A tyrosine sits in a loop of our target, followed by two leucines and offering a binder both an aromatic face and a hydroxyl. The target is leukocyte immunoglobulin-like receptor subfamily A member 6, from Myotis.

Target sequence: MYRKPSLSAQPGPSVARGATVTLQCGSEIWFDTFHLHRMGSLDPPQHLRLQNTSAPSQANFTLSPVTSGHQGTYRCYGSRSTSCYLLSHPSDPLELMVSG

Our starting minibinder, 77 residues long: MSVEKIEKELRETADNQAKSFSKEQRKKFYRFVRKIIRAIKNGKPLSELYAELKDFDEDMQGILAIYLSLLEAELNQ

A model of the two together, with the target as the first chain:
């Protein structure tokens, strides 16, 4: 099983409703696919497949406009399209706070 | 990808995915993977399986939610 990716928020993990936030999922390991899941959510996870990849690799999950439904704790995962069901260890959780 | 190829890939990767699970988590994980495979073979909507994820711990919820979402994309237009 692959080592966990990193997960961070830009401009930061506390944002106002209506703003834009980007959740960045990155890894020192080569991945061509990244997955973002909000913990406890019944909403489907997001997936991004990178076109041109090398290590280090990074996917950007943009939330715009941010709503109260985006608030919560997120983890991301990396995978390779040649074995797409073998997921990395989850990233450390990132808590996204939404104000307004 | 064909249903048979999906089944083979899920079965082959399941042991590697489950290495960090406890014995009880592995039992639930494999049971749910088999349920997914049966649903695909029978043409049952995978959307019906998302509600069952609340019965799993948070680590397994994430993995299984990703599996269902990937499989839905592969099987649906």
């Amino acid at each position: 099983m692959y080592r966990k990716p990193s997960l961070s928020a830009q401009p930061g993990p506390s944002v106002a409703r209506g703003a834009t936030v980007t959740l960045q999922c990155g890894s020192e390991i080569w991945f061509d696919t990244f997955h973002l899941h909000r913990m406890g959510s019944l909403d489907p996870p997001q997936h991004l497949r990178l076109q041109n990849t090398s290590a280090p690799s990074q996917a950007n999950f943009t939330l715009s406009p941010v709503t109260s439904g985006h608030q919560g704790t997120y983890r991301c995962y990396g995978s390779r399209s040649t074995s797409c069901y073998l997921l990395s260890h989850p990233s450390d959780p990132l808590e996204l706070m939404v104000s307004g | 990808m064909s249903v048979e190829k999906i089944e083979k890939e899920l079965r082959e990767t399941a042991d590697n995915q489950a290495k960090s699970f406890s014995k009880e988590q592995r039992k639930k994980f494999y049971r749910f993977v088999r349920k997914i495979i049966r649903a695909i073979k029978n043409g049952k909507p995978l959307s019906e399986l998302y509600a069952e994820l609340k019965d799993f711990d948070e680590d397994m919820q994430g993995i299984l939610a990703i599996y269902l979402s990937l499989l839905e994309a592969e099987l649906n237009q």

Every structure and outcome here is computed, and none is measured in a laboratory.

The binder's first and fourth helices both touch that tyrosine, target Tyr85. Helix 4 also reaches the target's strands, at His35, His47, Arg75 and Tyr77. All edits are to the binder, and each candidate is compared with the current lead, initially the starting design.

## Candidate 1

Gln17Phe/Asp59Tyr is predicted to destabilize the complex. On helix 1, Phe17 touches target Met1 and Leu87 but cannot make the glutamine's hydrogen bond to the Leu87 backbone. On helix 4, Tyr59 trades a salt bridge with target Arg75 for contacts with His89 and Pro90. Either loss could matter.

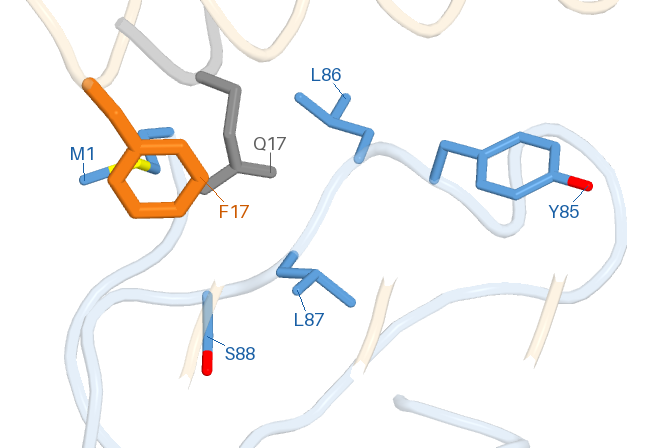
Gln17Phe near target Met1 and Leu87, with the old side chain gray, the new one orange and target residues blue. In every panel, a dashed line is a polar contact in that particular model; the text goes by what most predictions agree on, which may be fewer bonds.

## Candidate 2

With Gln17Glu alone, the modelled interaction gets weaker. Glutamate touches target Met1 but loses both the packing and the backbone bond at Leu87. Unlike glutamine, its side chain cannot donate a hydrogen bond, which may be the reason.

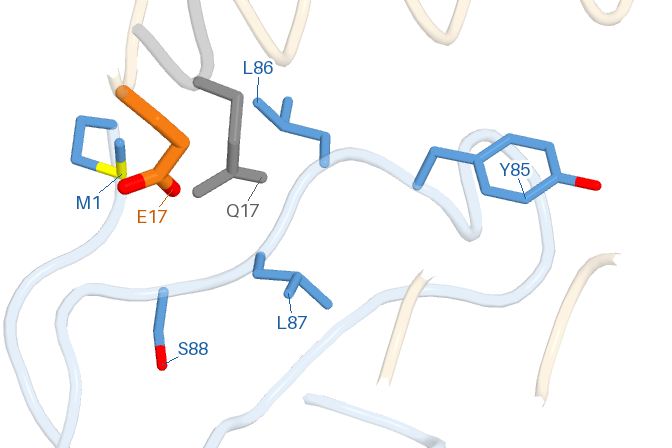
Gln17Glu beside target Met1 and Leu87.

## Candidate 3

Thr13Asn is expected to give a stronger binder. This helix 1 threonine touches target Leu86, while asparagine reaches Tyr85 as well, probably fitting the loop more closely. It becomes the current lead.

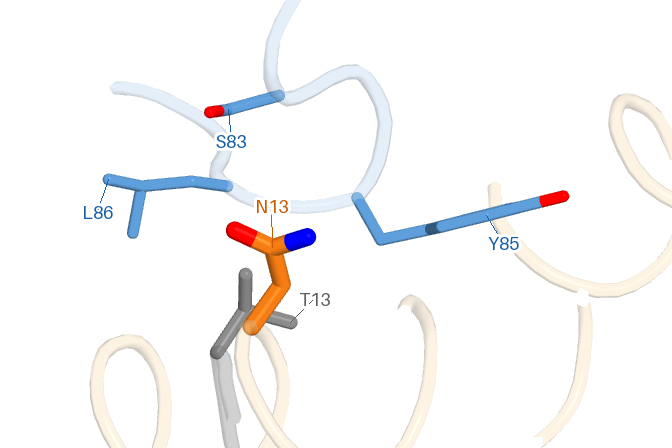
Thr13Asn with target Tyr85 and Leu86.

## Candidate 4

Met60Ser/Tyr67His, both on helix 4, is predicted to stabilize the complex. Position 60 has no lasting target contact either way, and His67 keeps the tyrosine's packing on target Tyr85 and Leu87 and its bond to the Tyr85 backbone. Binder Glu9 now bonds to that backbone too. Perhaps the smaller ring lets helix 1 settle, though neither edit is tested alone. Both carry forward.

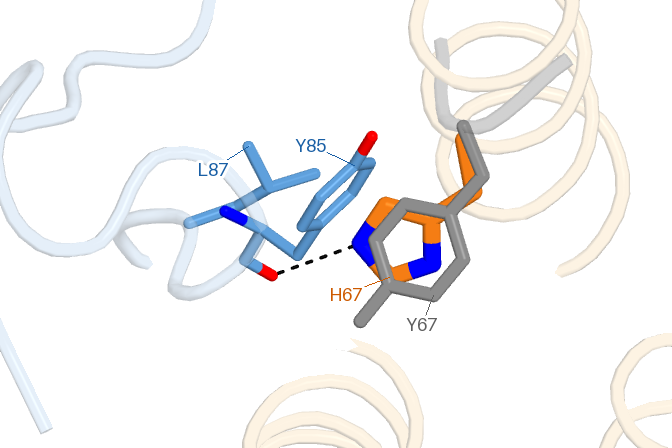
Tyr67His against target Tyr85 and Leu87.

## Candidate 5

For Glu9Gln/Asn16Leu, on helix 1, we expect a much weaker binder. Glu9 hydrogen-bonds to the backbone of target Cys84 and Tyr85, whereas Gln9 merely rests against Tyr85. Position 16 shifts from target Met1 to Leu86, and binder Asn13 loses a bond it has acquired to the Leu87 backbone. The loss of these loop anchors is a plausible cause.

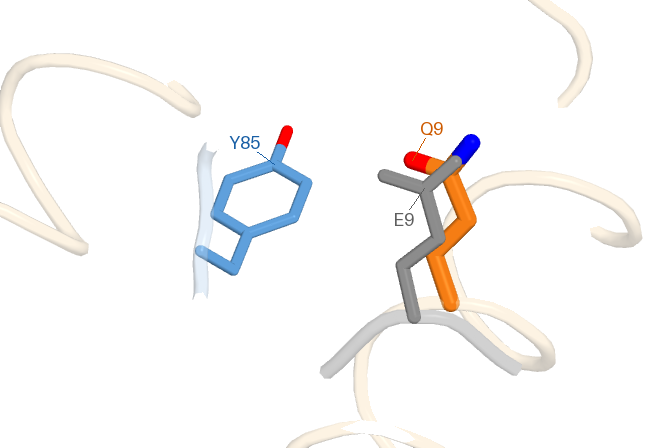
Glu9Gln near target Tyr85, with the old binder laid onto the new pose.

## Candidate 6

The modelled interaction gets stronger with Asn16Phe/Gln17His. Phe16 keeps the contact with target Met1 and extends its broad ring to His89. His17 drops glutamine's contacts with target Met1 and Ser88 but retains the Leu87 backbone bond. Added packing with that bond preserved may explain the gain, and the pair joins the current lead.

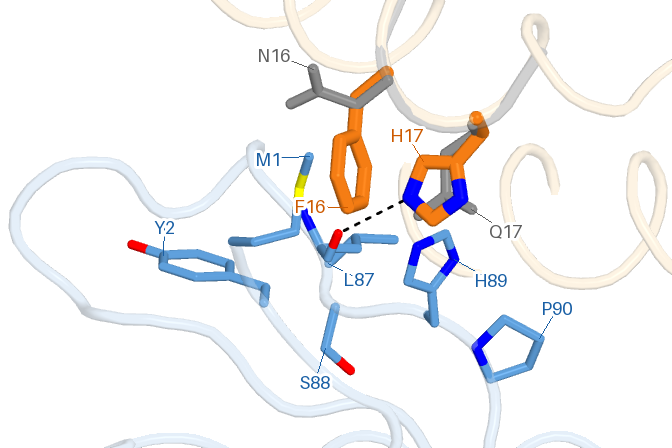
Asn16Phe and Gln17His with target Met1, Leu87, Ser88 and His89.

## Candidate 7

Glu58Gln/Gln61Glu, on helix 4, leaves predicted stability about the same. Gln58 slips almost clear of target Met39, and position 61 exchanges target His37 and Gly40 for Tyr77 and Pro90. Binder Asp59 loses its salt bridge, while binder Asp57 gains a bond to target His37. The changes may offset each other, and the current lead stays.

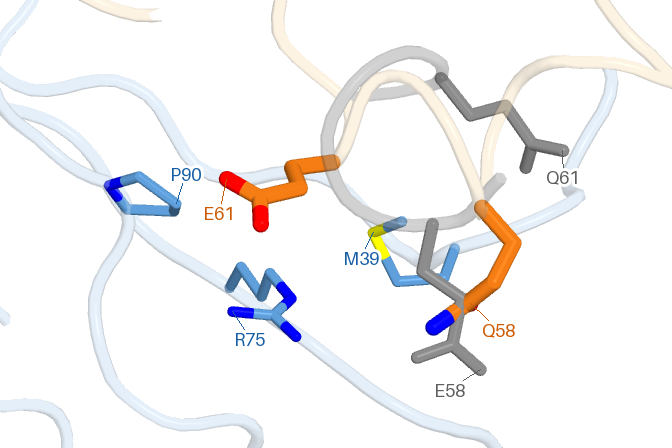
Glu58Gln and Gln61Glu near target Met39, Arg75 and Pro90, with the old binder laid onto the new pose.

## Candidate 8

Glu9Ile/Glu74Phe is predicted to destabilize the complex severely. Ile9 touches target Cys84 but cannot replace glutamate's backbone bonds. On helix 4, Phe74 lies against target Tyr85 where Glu74 hydrogen-bonds to it. Binder Met1, Ile6 and Leu10 also leave that ring, suggesting that the polar bonds help hold the nonpolar packing in place.

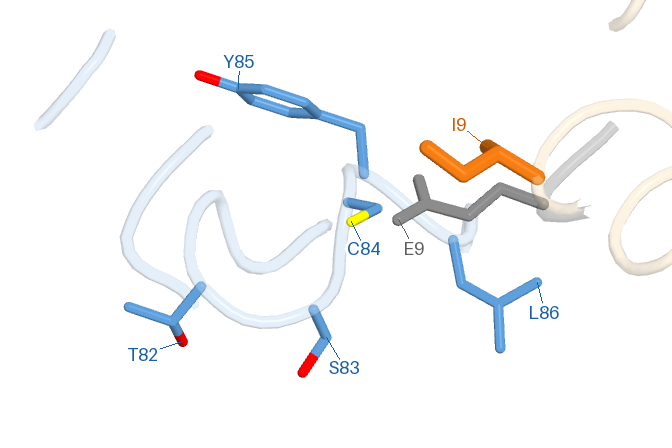
Glu9Ile alongside target Ser83, Cys84 and Tyr85.

## Candidate 9

Asn13Leu/Ala65Leu is expected to be a far weaker binder. Leu13 keeps target Leu86 but gives up Tyr85 and the Leu87 backbone bond. On helix 4, Leu65 adds target His37 and Leu42 to alanine's contact with Pro45. That extra packing apparently cannot make up for a looser hold on the tyrosine loop.

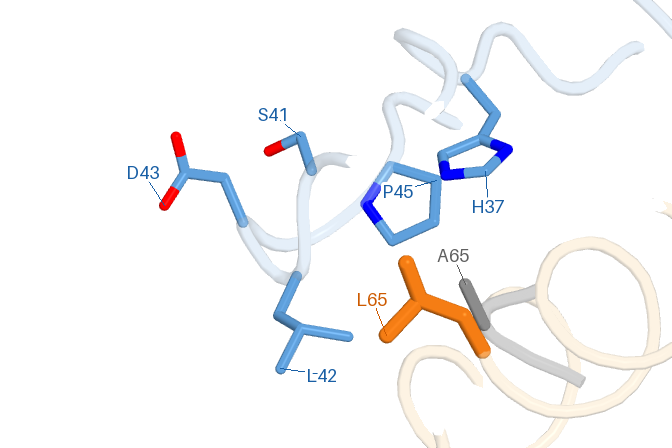
Ala65Leu among target His37, Leu42 and Pro45.

## Candidate 10

With Asn13Phe/Gln61Tyr, the modelled interaction gets much weaker. Phe13 only grazes target Tyr85 and loses Leu86 and the Leu87 bond. Tyr61 stays on target His37, its backbone partner switching from Gly40 to Ser41. Position 13 may need a small polar side chain, although the pairing leaves this uncertain.

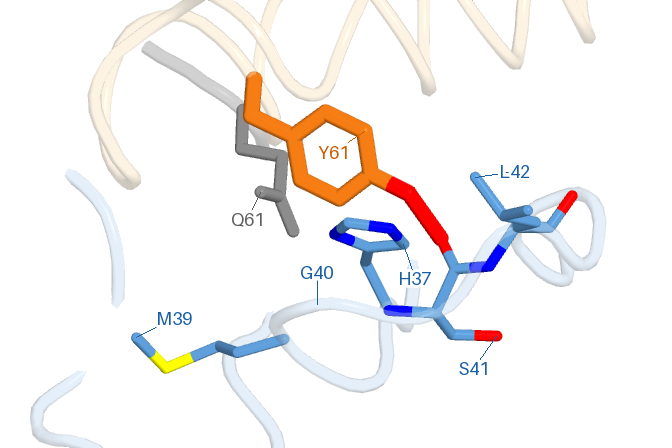
Gln61Tyr with target His37, Gly40 and Ser41.

## Candidate 11

Ile6Phe/Glu12Lys, on helix 1, is predicted to be strongly destabilizing. Phe6 still meets target Tyr85, but Lys12 loses glutamate's contact with Leu86. Between them, the unedited Glu9 loses both backbone bonds. Either the added bulk or the reversed charge could be disturbing the helix's fit.

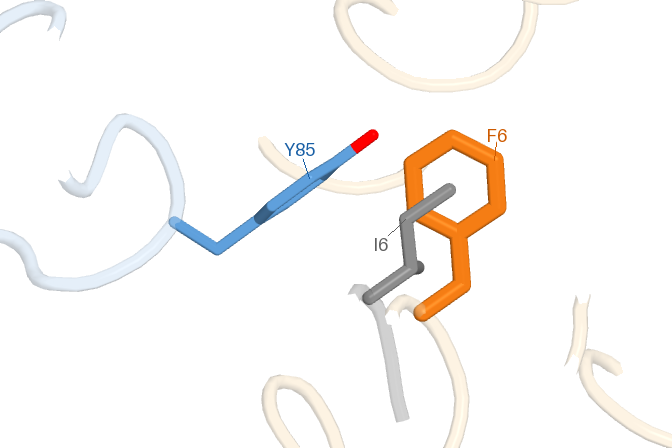
Ile6Phe next to target Tyr85.

## Candidate 12

Leu70Phe is expected to make a weaker binder. On helix 4, the ring keeps leucine's contacts with target His35, His47 and Tyr85 and adds Cys84. Those contacts do not explain the decline, though a rigid ring may crowd this space.

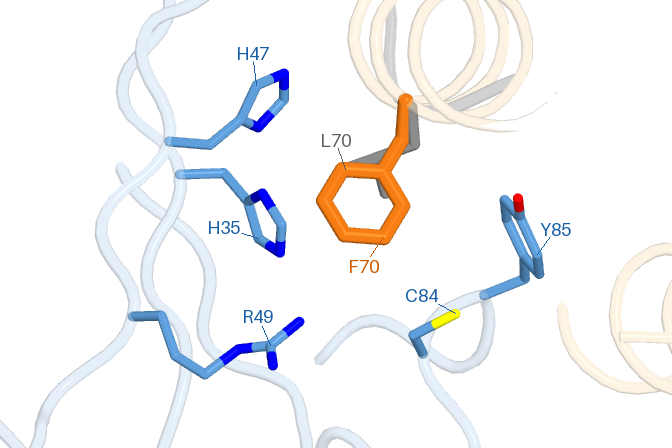
Leu70Phe amid target His35, His47, Cys84 and Tyr85.

## Candidate 13

Ile6Phe/Ser69Pro greatly weakens the modelled interaction. The binder cannot be placed reliably, so its new contacts are unknown. In the current lead, Ile6 touches target Tyr85, while Ser69 touches Pro45 and hydrogen-bonds to His47. Proline lacks the hydroxyl and may distort helix 4, but Phe6 is also suspect.

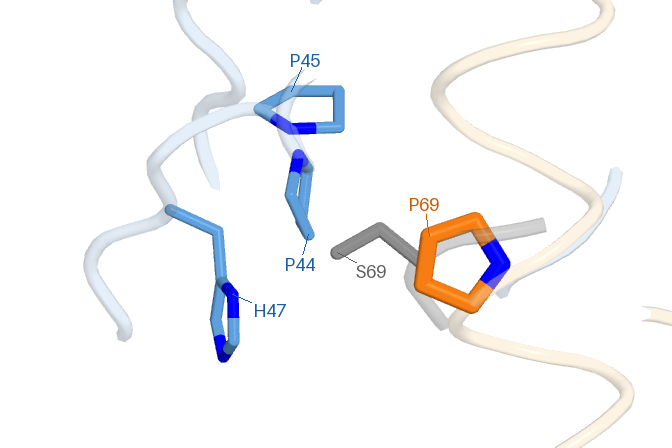
Ser69Pro with target Pro44, Pro45 and His47.

## Candidate 14

Leu10Ile/Leu70Phe is predicted to destabilize the complex. On helix 1, Ile10 touches target Tyr85 as leucine does, and Phe70 again adds Cys84. Binder Glu9 loses its packing on Tyr85, and Glu74 its bond to it. Since Phe70 is unfavorable alone, it is the likelier cause.

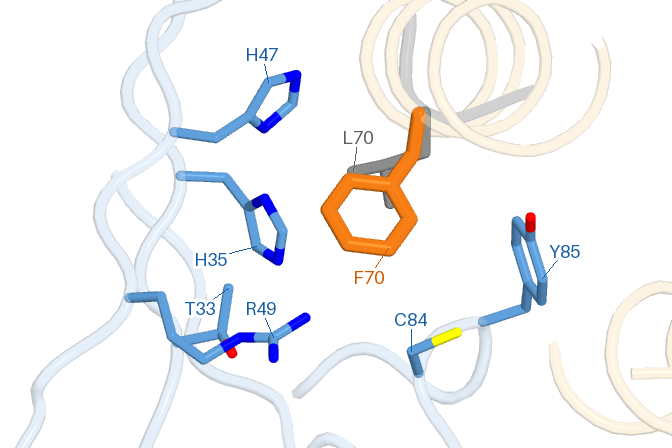
Leu70Phe surrounded by target His35, His47, Cys84 and Tyr85.

## Candidate 15

Ala65Lys leaves the modelled interaction essentially unchanged. Lysine keeps target Pro45, adds His37, and bonds to the backbone of Arg38, Ser41 and Asp43. However, binder Gln61 loses its bond to target Gly40, and ordering a long, flexible side chain may offset the gains. Alanine stays.

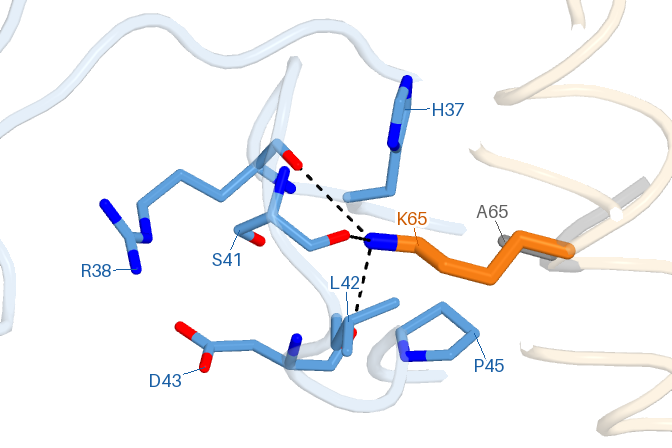
Ala65Lys with target His37, Arg38, Ser41, Asp43 and Pro45.

## Candidate 16

Leu10Ile alone is expected to bind about as well as the current lead. Both isomers sit against target Tyr85, so this spot seems to accept either shape, which supports blaming Phe70 in the earlier pair. Leucine is kept.

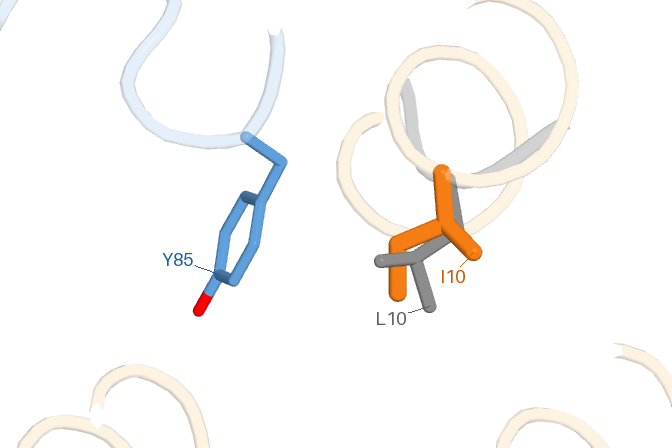
Leu10Ile against target Tyr85.

## Candidate 17

For Glu12Pro/Ile63Leu, the prediction is a far less stable complex. On helix 4, Leu63 settles on target Leu87, which isoleucine only brushes. Pro12 loses target Leu86, and binder Met1 and Ile6 come away from Tyr85. A proline bending helix 1 would account for this.

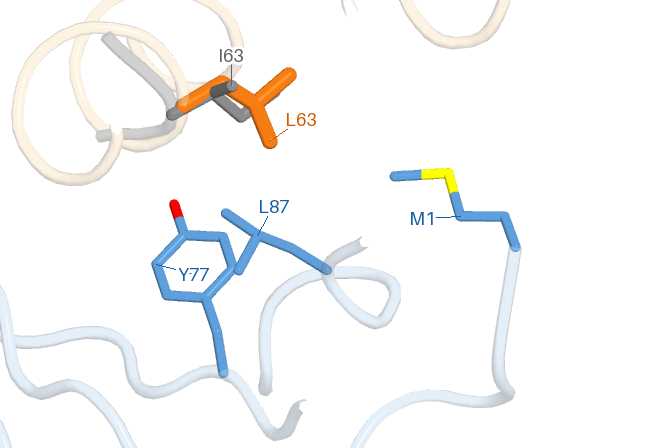
Ile63Leu near target Tyr77 and Leu87.

## Candidate 18

Glu9Ile/Gln61Arg is expected to be a much weaker binder. Ile9 again touches target Cys84 without the backbone bonds, and binder Met1, Ile6 and Leu10 again leave Tyr85. Arg61 keeps target His37 but loses the Gly40 bond. The same pattern with a different partner edit points toward position 9.

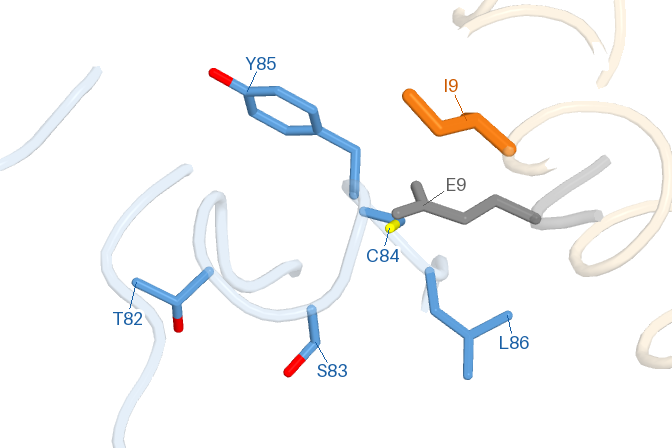
Glu9Ile beside target Ser83, Cys84 and Tyr85.

## What this target wants

The best design is candidate 6, carrying Thr13Asn/Asn16Phe/Gln17His/Met60Ser/Tyr67His. It is predicted to bind far more strongly than the start, with a confidently modelled interface.

Final sequence: MSVEKIEKELRENADFHAKSFSKEQRKKFYRFVRKIIRAIKNGKPLSELYAELKDFDEDSQGILAIHLSLLEAELNQ

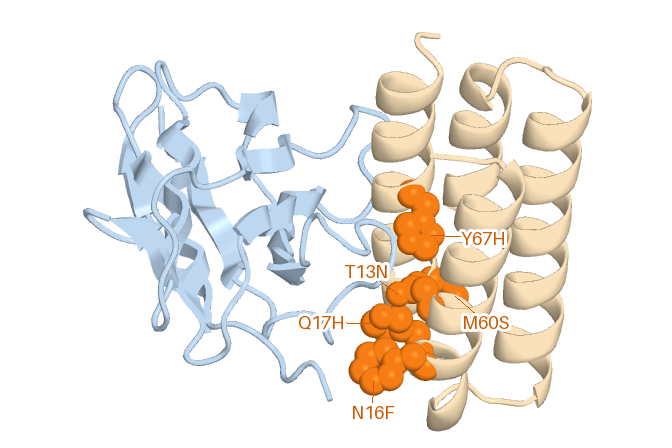
The final complex, with the target pale blue, the binder pale orange and side chains that differ from the start as orange spheres.

The predictions favor a binder that surrounds target Tyr85 and hydrogen-bonds to the backbone of its loop. Binder Ile6, Leu10, Leu70 and Leu71 supply aliphatic packing around the ring, and Glu74 bonds to the tyrosine. The backbone bonds come from glutamate at 9, asparagine at 13, and histidines at 17 and 67. Every candidate replacing Glu9 or Asn13 is predicted to be far weaker, though each carries a second edit.

Around this core, the favored design sets an aromatic Phe16 against target Met1 and His89, a nonpolar Ile66 against His35, Pro45, Tyr77 and Leu87, and a small, polar Ser69 against His47. Binder positions 58, 61 and 65 look more tolerant.

The predictions argue against glutamate at binder position 17 and phenylalanine at 70. Less directly, they discourage nonpolar residues at 9 and 13, phenylalanine at 6, and prolines within the contacting helices. Above all, they favor preserving the bonds to the tyrosine loop over adding contacts elsewhere.